Mutating a minibinder against a Candidatus Ornithobacterium hominis membrane protein

The target is a predicted integral membrane protein from Candidatus Ornithobacterium hominis, or possibly one domain of it: MQKRTKTWWESKTTRKYFFYFYLSLVLFTTLLPSKELKQSFTDGFIFNGADKIVHVLLFFFLAFFYDEAFEQKISSKTIVLIMIGLCTEVLQEKLNWGRSFEWNDLLADVLGALSYFFIKKIKA

The starting binder, a 63-residue minibinder, is the initial working design: SERAKALMKIYMRELKDAASLTVAAITLKYSDSEEELEKAIKLFFEVFEDHLQLIKEFIEVLQ

Backbone model:
């Protein structure tokens, strides 16, 4: 019985499901309308700063989940994560749900992902 | 407005769900405690159900 619970994470299939589920959370979080969310904050500047931090943290852990789920070179993993960030920005623009394409969001996404791999390399 | 308040509530719950899923994964990877591992699996399913509910609520707000 004890080994059954521990072996959950040893399964590559489990790690892939965690990645795809986390990716769904990232997509949903980044697609929520920022203009209306800014109106909920009395200071839209504070919301913009917090939203960039969210992008960094979300992509930091997205890189973790991707790295746990797939065996690839770091360069290939980085390209995939950049493409995910780019796709979310394009989707924001096309859906017109109150978010638009922002280069600064993509930069925050890339920073988050690269920070994960940098920290992992140091600890290796 | 009511719409903006609803969206902020959804946003904050989604951030909590993302953090909770991460905690569940880290616990499953690193914990040696069977009690903690069982709680992590429970947390995963709770987050999954909450995420489905949040998507449903967001669609209602858009309408």
């Amino acid at each position: 019985m004890q080994k059954r619970t521990k072996t959950w994470w040893e399964s590559k299939t489990t790690r892939k499901y965690f990645f795809y589920f986390y990716l769904s959370l990232v997509l949903f979080t980044t697609l929520l309308p920022s203009k209306e969310l800014k109106q909920s904050f009395t200071d839209g500047f504070i919301f913009n700063g917090a939203d960039k931090i969210v992008h960094v943290l979300l992509f930091f852990f997205l890189a973790f989940f991707y790295d746990e789920a797939f065996e690839q070179k770091i360069s290939s993993k980085t390209i995939v994560l950049i493409m995910i960030g780019l796709c979310t920005e394009v989707l924001q623009e096309k859906l017109n749900w109150g978010r638009s394409f922002e280069w600064n969001d993509l930069l925050a996404d890339v920073l988050g992902a690269l920070s994960y791999f940098f920290i992992k390399k140091i600890k290796a | 407005s009511e719409r903006a308040k609803a969206l902020m509530k959804i946003y904050m719950r989604e951030l909590k769900d993302a953090a909770s899923l991460t905690v569940a994964a880290i616990t499953l990877k690193y914990s040696d405690s069977e009690e903690e591992l069982e709680k992590a699996i429970k947390l995963f399913f709770e987050v999954f159900e909450d995420h489905l509910q949040l998507i449903k609520e967001f669609i209602e707000v858009l309408q």

All structures and binding effects here are computed, not measured.

1. Q: Would L15I/E38K/F48I disrupt predicted binding to the target? A: No, it looks undisturbed, and the working design is unchanged. Binder position 15, in helix 1, still meets target Val54, and position 48, in helix 2, still meets target Phe21, although binder Phe44 loses that ring. Both replacements remain hydrophobic, which probably suits these nonpolar partners. The charge reversal at position 38 only grazes target Thr5.

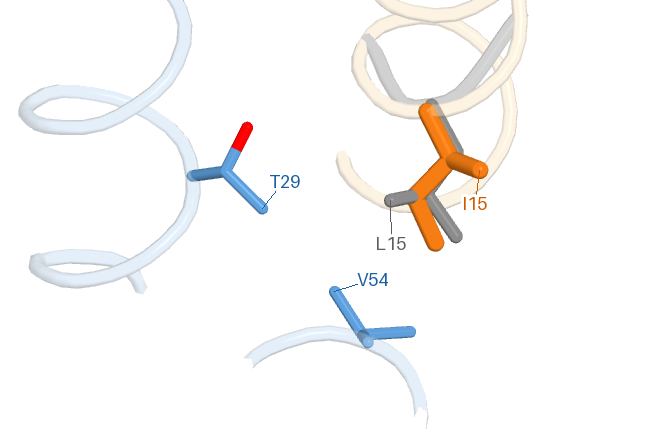
L15I near target Thr29 and Val54, with the old side chain in gray, the new one in orange and target residues in blue. Here and below, any dashes link polar atoms that lie close in one sampled model; only those that persist from model to model count as bonds in the text.

2. Q: Good or bad for predicted binding: D32F/F44L? A: Very bad, and the variant is dropped. In the working design, the binder's loop residue Asp32 forms a salt bridge with target Lys6, and its Phe44 rests against target Phe18 and Phe21. The mutations remove a charge and an aromatic ring. The variant cannot be placed reliably on the target, so there are no new contacts to show which matters.

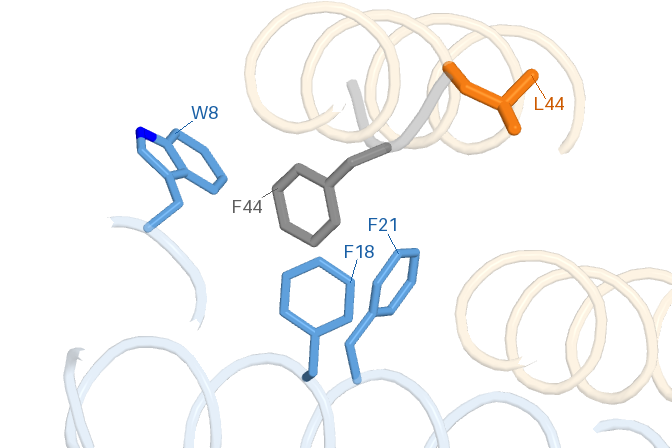
F44L laid onto the earlier design's pose, near target Trp8, Phe18 and Phe21.

3. Q: Is the I10L/Y30L variant predicted to be the better binder? A: No, it is predicted to be comparable and is not kept. In binder helix 1, Ile10 touches target Phe28 and Leu32, whereas leucine keeps only Leu32. Position 30 skims target Lys6 either way. Binder Ala4 loses its backbone hydrogen bond to target Ser40, while binder Phe58 gains target Leu31, so small losses and gains may cancel.

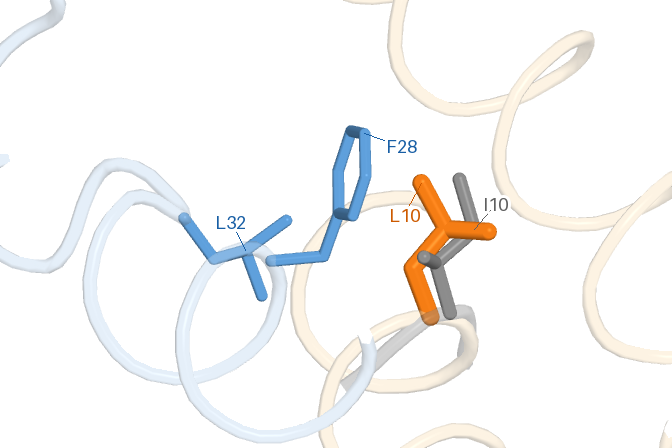
I10L beside target Phe28 and Leu32.

4. Q: Assume E14H/E38L/L62V is introduced. Is binding predicted to drop? A: No, it is predicted to stay level, and the working design stands. Binder Glu14, in helix 1, lies against target Leu25, Phe28 and Thr29 and hydrogen-bonds to Thr29. Histidine gives up that bond and the Leu25 contact. Near the end of helix 2, binder Val62 keeps target Trp97 and adds Pro33, perhaps compensating. Position 38 remains marginal.

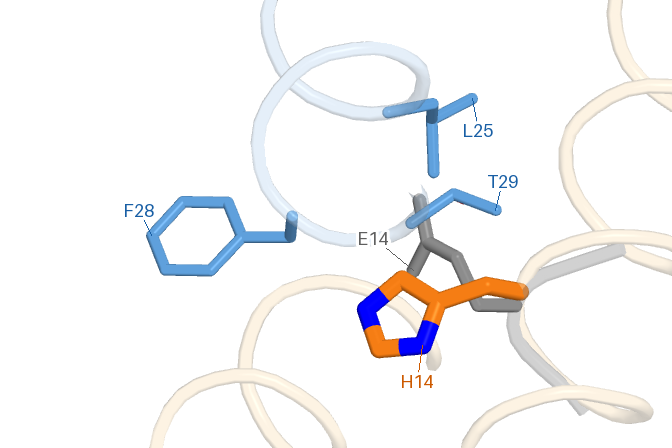
E14H among target Leu25, Phe28 and Thr29.

5. Q: Is the modelled interaction likely to be reinforced by A4F/A25I/E38H? A: No, it is likely to be severely undermined, and the variant is discarded. No trustworthy complex emerges. Binder Ala25, in helix 1, normally nestles among target Trp9, Phe18 and Phe65, where a branched isoleucine may not fit. However, binder Ala4, whose backbone bonds to target Ser40, also grows substantially, and peripheral position 38 changes too, so crowding at 25 is only an inference.

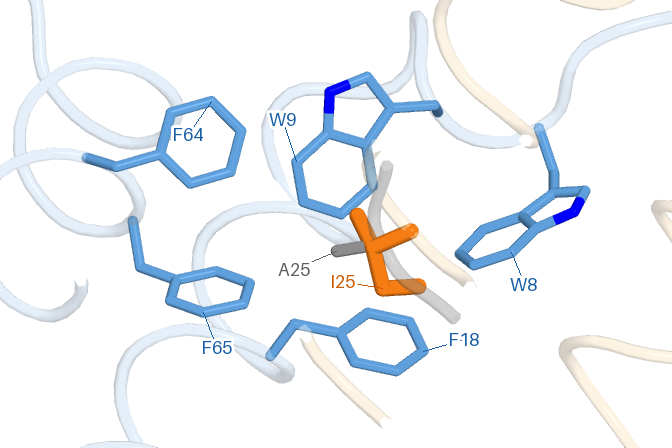
A25I among target Trp8, Trp9, Phe18, Phe64 and Phe65.

6. Q: Should one worry that D32E/F44W/V47M might harm binding? A: Yes, binding is predicted to worsen, so none is kept. Glutamate preserves the charge at binder position 32 but not the salt bridge to target Lys6. Binder Trp44 still meets target Phe18 and Phe21, and binder Met47 still meets Phe21. The hydrogen bonds from binder Ala4 to target Ser40 and binder Glu14 to target Thr29 also disappear. These polar losses may add up, but no single mutation can be blamed.

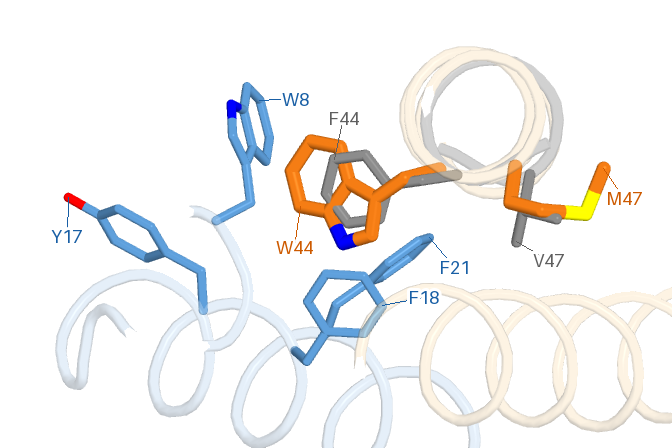
F44W/V47M near target Trp8, Tyr17, Phe18 and Phe21.

7. Q: Would L28W/F48Y disrupt predicted binding? A: Yes, it is weakened, and the variant is set aside. Binder position 28, late in helix 1, touches target Trp8, Trp9 and Phe18 both before and after, and position 48 keeps target Phe21. The contacts do not explain the decline. Tryptophan may simply be too bulky for a spot already lined with large rings.

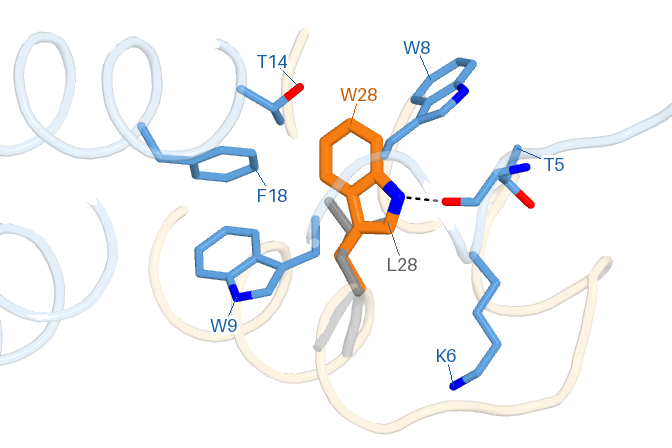
L28W near target Lys6, Trp8, Trp9 and Phe18.

8. Q: Good or bad for predicted binding: E14S/V47A? A: Good, and this variant becomes the working design. Binder Ser14 keeps the hydrogen bond to target Thr29 and the contact with Phe28, while letting go of Leu25. A small neutral hydroxyl plausibly serves this mostly nonpolar patch better than a carboxylate, which is costly to strip of water. In helix 2, binder Ala47 still touches target Phe21, and binder His51 settles closer against target Ser24. The two mutations share the credit for now.

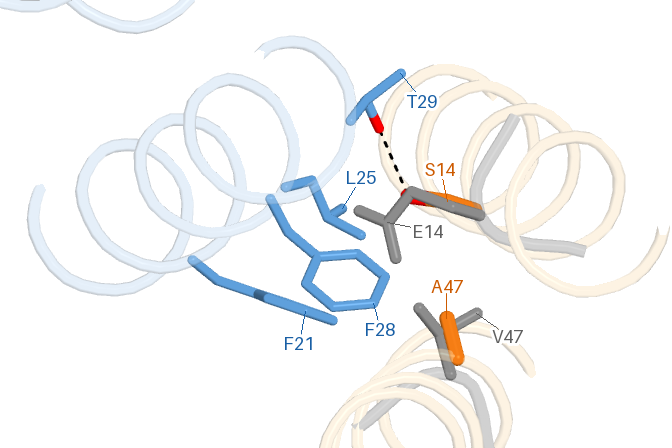
E14S/V47A with target Phe21, Leu25, Phe28 and Thr29.

9. Q: Is the S14V/A18H variant predicted to be the better binder? A: No, it is predicted to be worse, and the working design stays. Binder Val14 touches target Phe28 and Thr29 but cannot hydrogen-bond through its side chain. One helical turn along, binder Ala18 only brushes target Tyr22, Leu25 and Leu58. Histidine presses against all three plus Val26, and bonds to Thr29 and the Leu25 backbone. The added contacts bring no net benefit, perhaps because burying a larger polar ring is costly or the serine is missed.

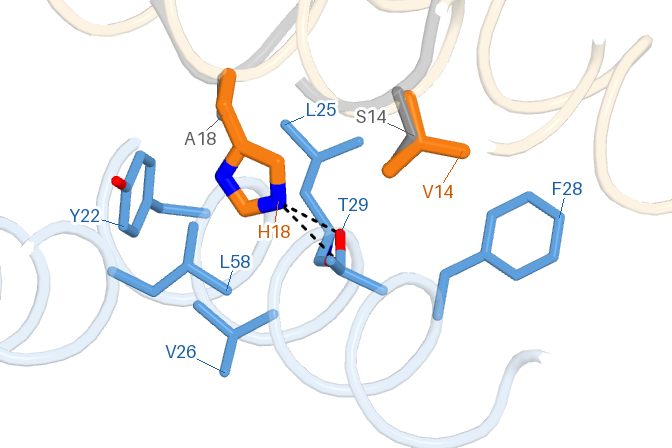
S14V/A18H among target Tyr22, Leu25, Val26, Phe28, Thr29 and Leu58.

10. Q: Assume E2P/K5E/L37H is introduced. Is binding predicted to drop? A: No, it is predicted to rise, and all three mutations join the working design. In helix 2, binder Leu37 touches target Thr5 and Lys6, while histidine moves to Thr7, a polar neighbor that may suit it. Binder position 2 has no lasting contact and position 5 only grazes target Ser40, though proline and glutamate can both favor the start of a helix. Binder Ala24 gains target Phe18. Binder Asp32 loses its salt bridge to target Lys6, so that bridge appears dispensable. Which mutation helps is unresolved.

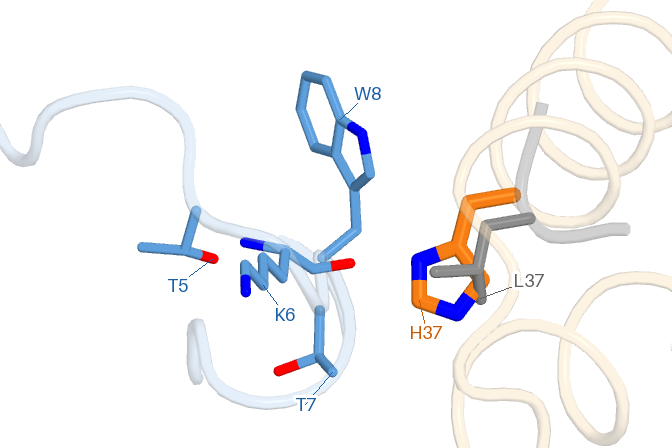
L37H beside target Thr5, Lys6, Thr7 and Trp8.

11. Q: Is the modelled interaction likely to be reinforced by Y11F/A25V/F48P? A: No, it is likely to be badly undermined, and the variant is rejected. Without its hydroxyl, binder position 11 in helix 1 loses a hydrogen bond to target Asp51, along with the contact to target Phe47. Binder Val25 adds target Phe64, but binder Ala24 loses target Phe18 and binder Leu28 loses target Trp9, hinting that valine wedges the surfaces apart. Binder Pro48 still touches target Phe21, yet proline within helix 2 could distort it.

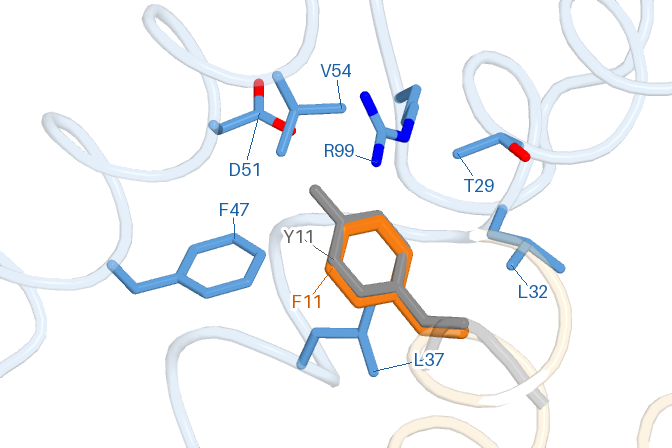
Y11F near target Thr29, Leu32, Leu37, Phe47 and Asp51.

12. Q: Should one worry that I10V/A25R might harm binding? A: Yes, binding is predicted to worsen sharply, so neither is kept. The variant has no dependable bound arrangement. Valine trims the binder side chain facing target Phe28 and Leu32, a modest change. Arginine puts a long, charged side chain where binder Ala25 fits among target Trp9, Phe18 and Phe65, making it the likelier cause.

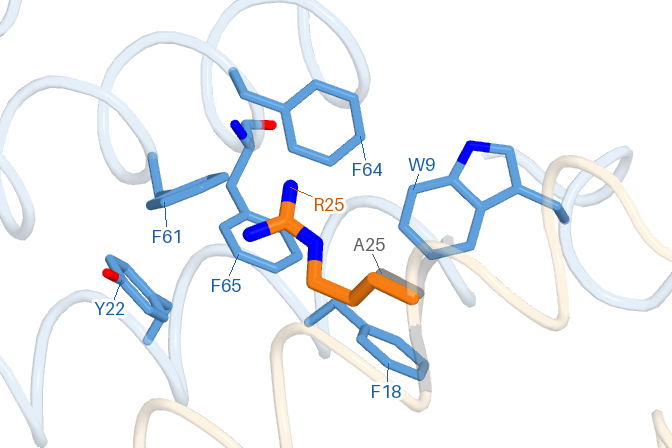
A25R laid onto the earlier design's pose, near target Trp9, Phe18, Phe61, Phe64 and Phe65.

13. Q: Would R3H/M8Q/T22D disrupt predicted binding? A: No, it looks undisturbed, and the working design is retained. All three lie in binder helix 1. His3 forfeits arginine's salt bridge to target Glu36. Gln8 keeps target Ser40 and Phe41 but loses methionine's hydrophobic contacts with target Leu37 and Phe47. Binder Asp22 keeps threonine's contact with target Phe61 and adds a hydrogen bond to target Tyr22. Either that bond offsets the losses or the tip of the helix is forgiving.

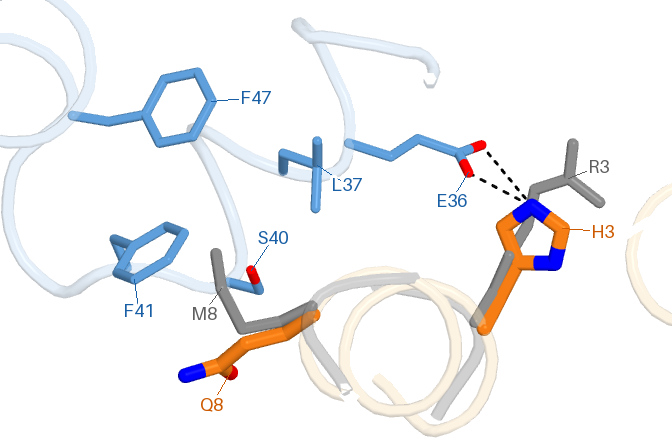
R3H/M8Q near target Glu36, Leu37, Ser40, Phe41 and Phe47.

14. Q: Good or bad for predicted binding: L21F/A25M? A: Bad, and the variant is dropped. In helix 1, binder Leu21 fits among target Phe18, Phe21, Tyr22 and Leu25, whereas phenylalanine loses Phe18. Binder Met25 additionally reaches target Phe64 and Glu68, but its binder neighbors Ala24, Leu28 and Lys29 lose target Phe18, Trp8 and Trp9, respectively. As with valine at 25, extra bulk seems to displace nearby contacts, although L21F may contribute.

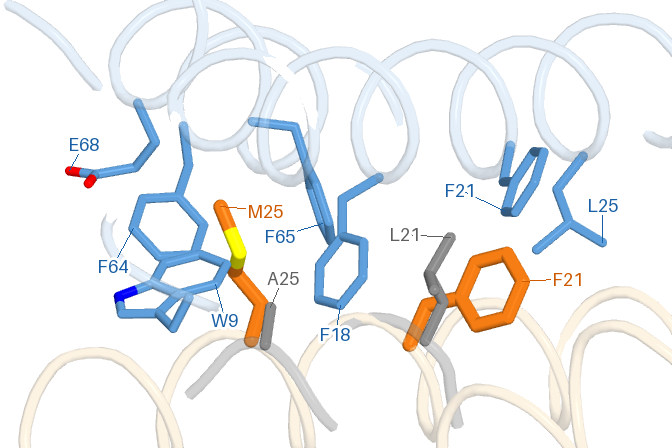
L21F/A25M among target Trp9, Phe18, Phe21, Leu25, Phe64 and Phe65.

15. Q: Is the A4K/A47V/F48Y variant predicted to be the better binder? A: No, it is predicted to be comparable and is not adopted. Binder Lys4 keeps the backbone bond to target Ser40 and adds a hydrogen bond to target Gln39, while binder Tyr11 loses its bond to target Asp51. Binder Val47 and Tyr48 both still meet target Phe21. Tolerance of Tyr48 here points toward L28W as the problem in variant 7, and the uneventful return of Val47 suggests that E14S drives the gain in variant 8.

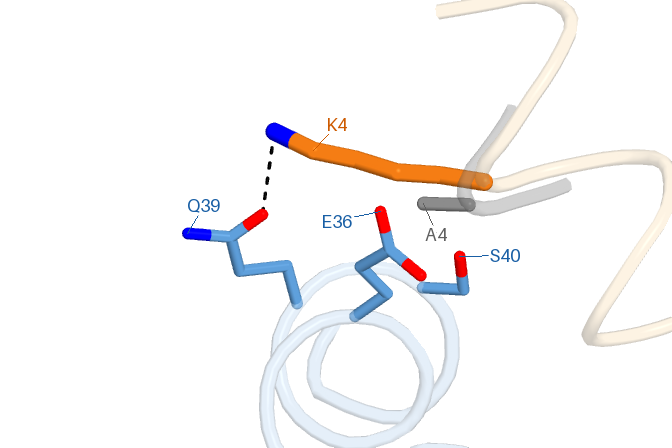
A4K beside target Glu36, Gln39 and Ser40.

16. Q: Assume F44W/L54I is introduced. Is binding predicted to drop? A: No, it is predicted to stay level, and the working design is unchanged. In helix 2, binder Trp44 retains target Phe18 and Phe21, and binder Ile54 retains target Phe28. Each mutation preserves the character of the side chain it replaces. F44W alone is therefore an unlikely explanation for variant 6, though the background differs.

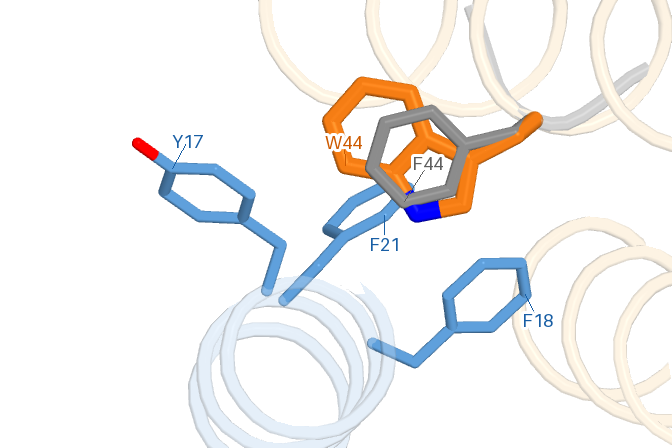
F44W near target Tyr17, Phe18 and Phe21.

17. Q: Is the modelled interaction likely to be reinforced by Y11F/A47V/F48L? A: No, it is likely left as is, and the mutations are not kept. Binder Phe11 loses target Asp51 and Phe47, keeps target Thr29, Leu32 and Leu37, and gains Val54. Binder Val47 and Leu48 stay against target Phe21. The tyrosine hydroxyl thus seems optional, which shifts suspicion in variant 11 toward A25V, F48P or both.

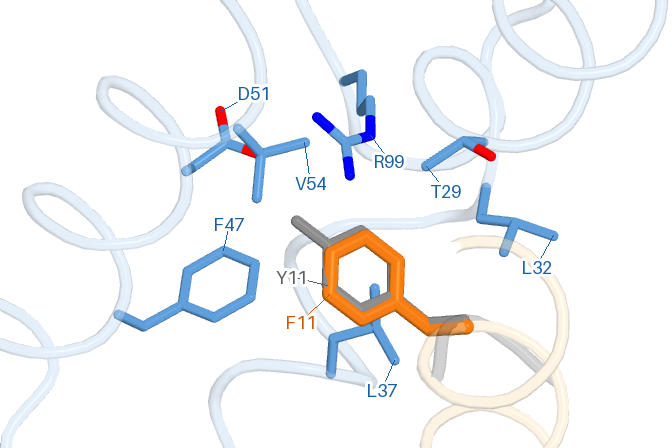
Y11F near target Thr29, Leu32, Leu37, Asp51 and Val54.

The best design overall is variant 10, carrying E2P/K5E/E14S/L37H/V47A. Its interface is modelled with confidence, and it is predicted to bind far better than the starting binder: SPRAEALMKIYMRSLKDAASLTVAAITLKYSDSEEEHEKAIKLFFEAFEDHLQLIKEFIEVLQ

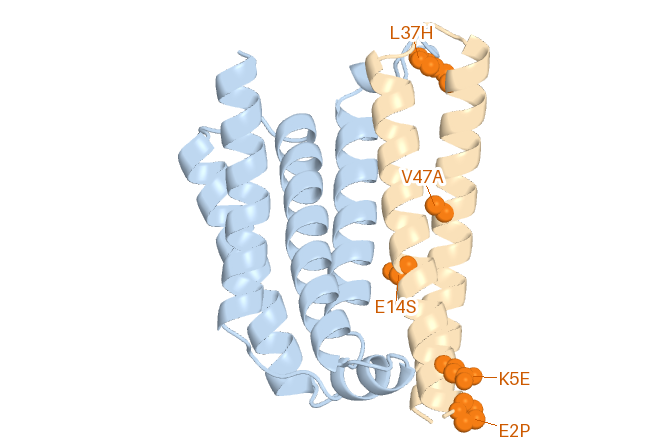
The final complex, with the target in pale blue, the binder in pale orange and side chains that differ from the start as orange spheres.

For this target, the predictions favor two helices that lay close-fitting hydrophobic side chains over an aromatic-rich surface. On binder helix 1, Leu21, Ala25 and Leu28 fit around target Trp8, Trp9, Phe18, Phe21 and Phe65. Alanine is favored at 25: every variant that enlarges it fares worse, though each carries other mutations too. Binder position 11 suits an aromatic ring against target Leu32 and Leu37, and position 14 suits a small neutral hydrogen-bonding residue facing target Thr29.

On binder helix 2, the predictions favor an aromatic at 44 and a hydrophobic side chain at 48 against target Phe21, with binder His51, Leu54, Ile55 and Phe58 gathered around target Phe28. Histidine at binder position 37, with Pro2 and Glu5, is favored as a set. The peripheral salt bridges from binder positions 3 and 32 appear expendable. The predictions argue against extra bulk at binder positions 18, 21, 25 and 28 and against proline within helix 2, and they do not reward added contacts for their own sake.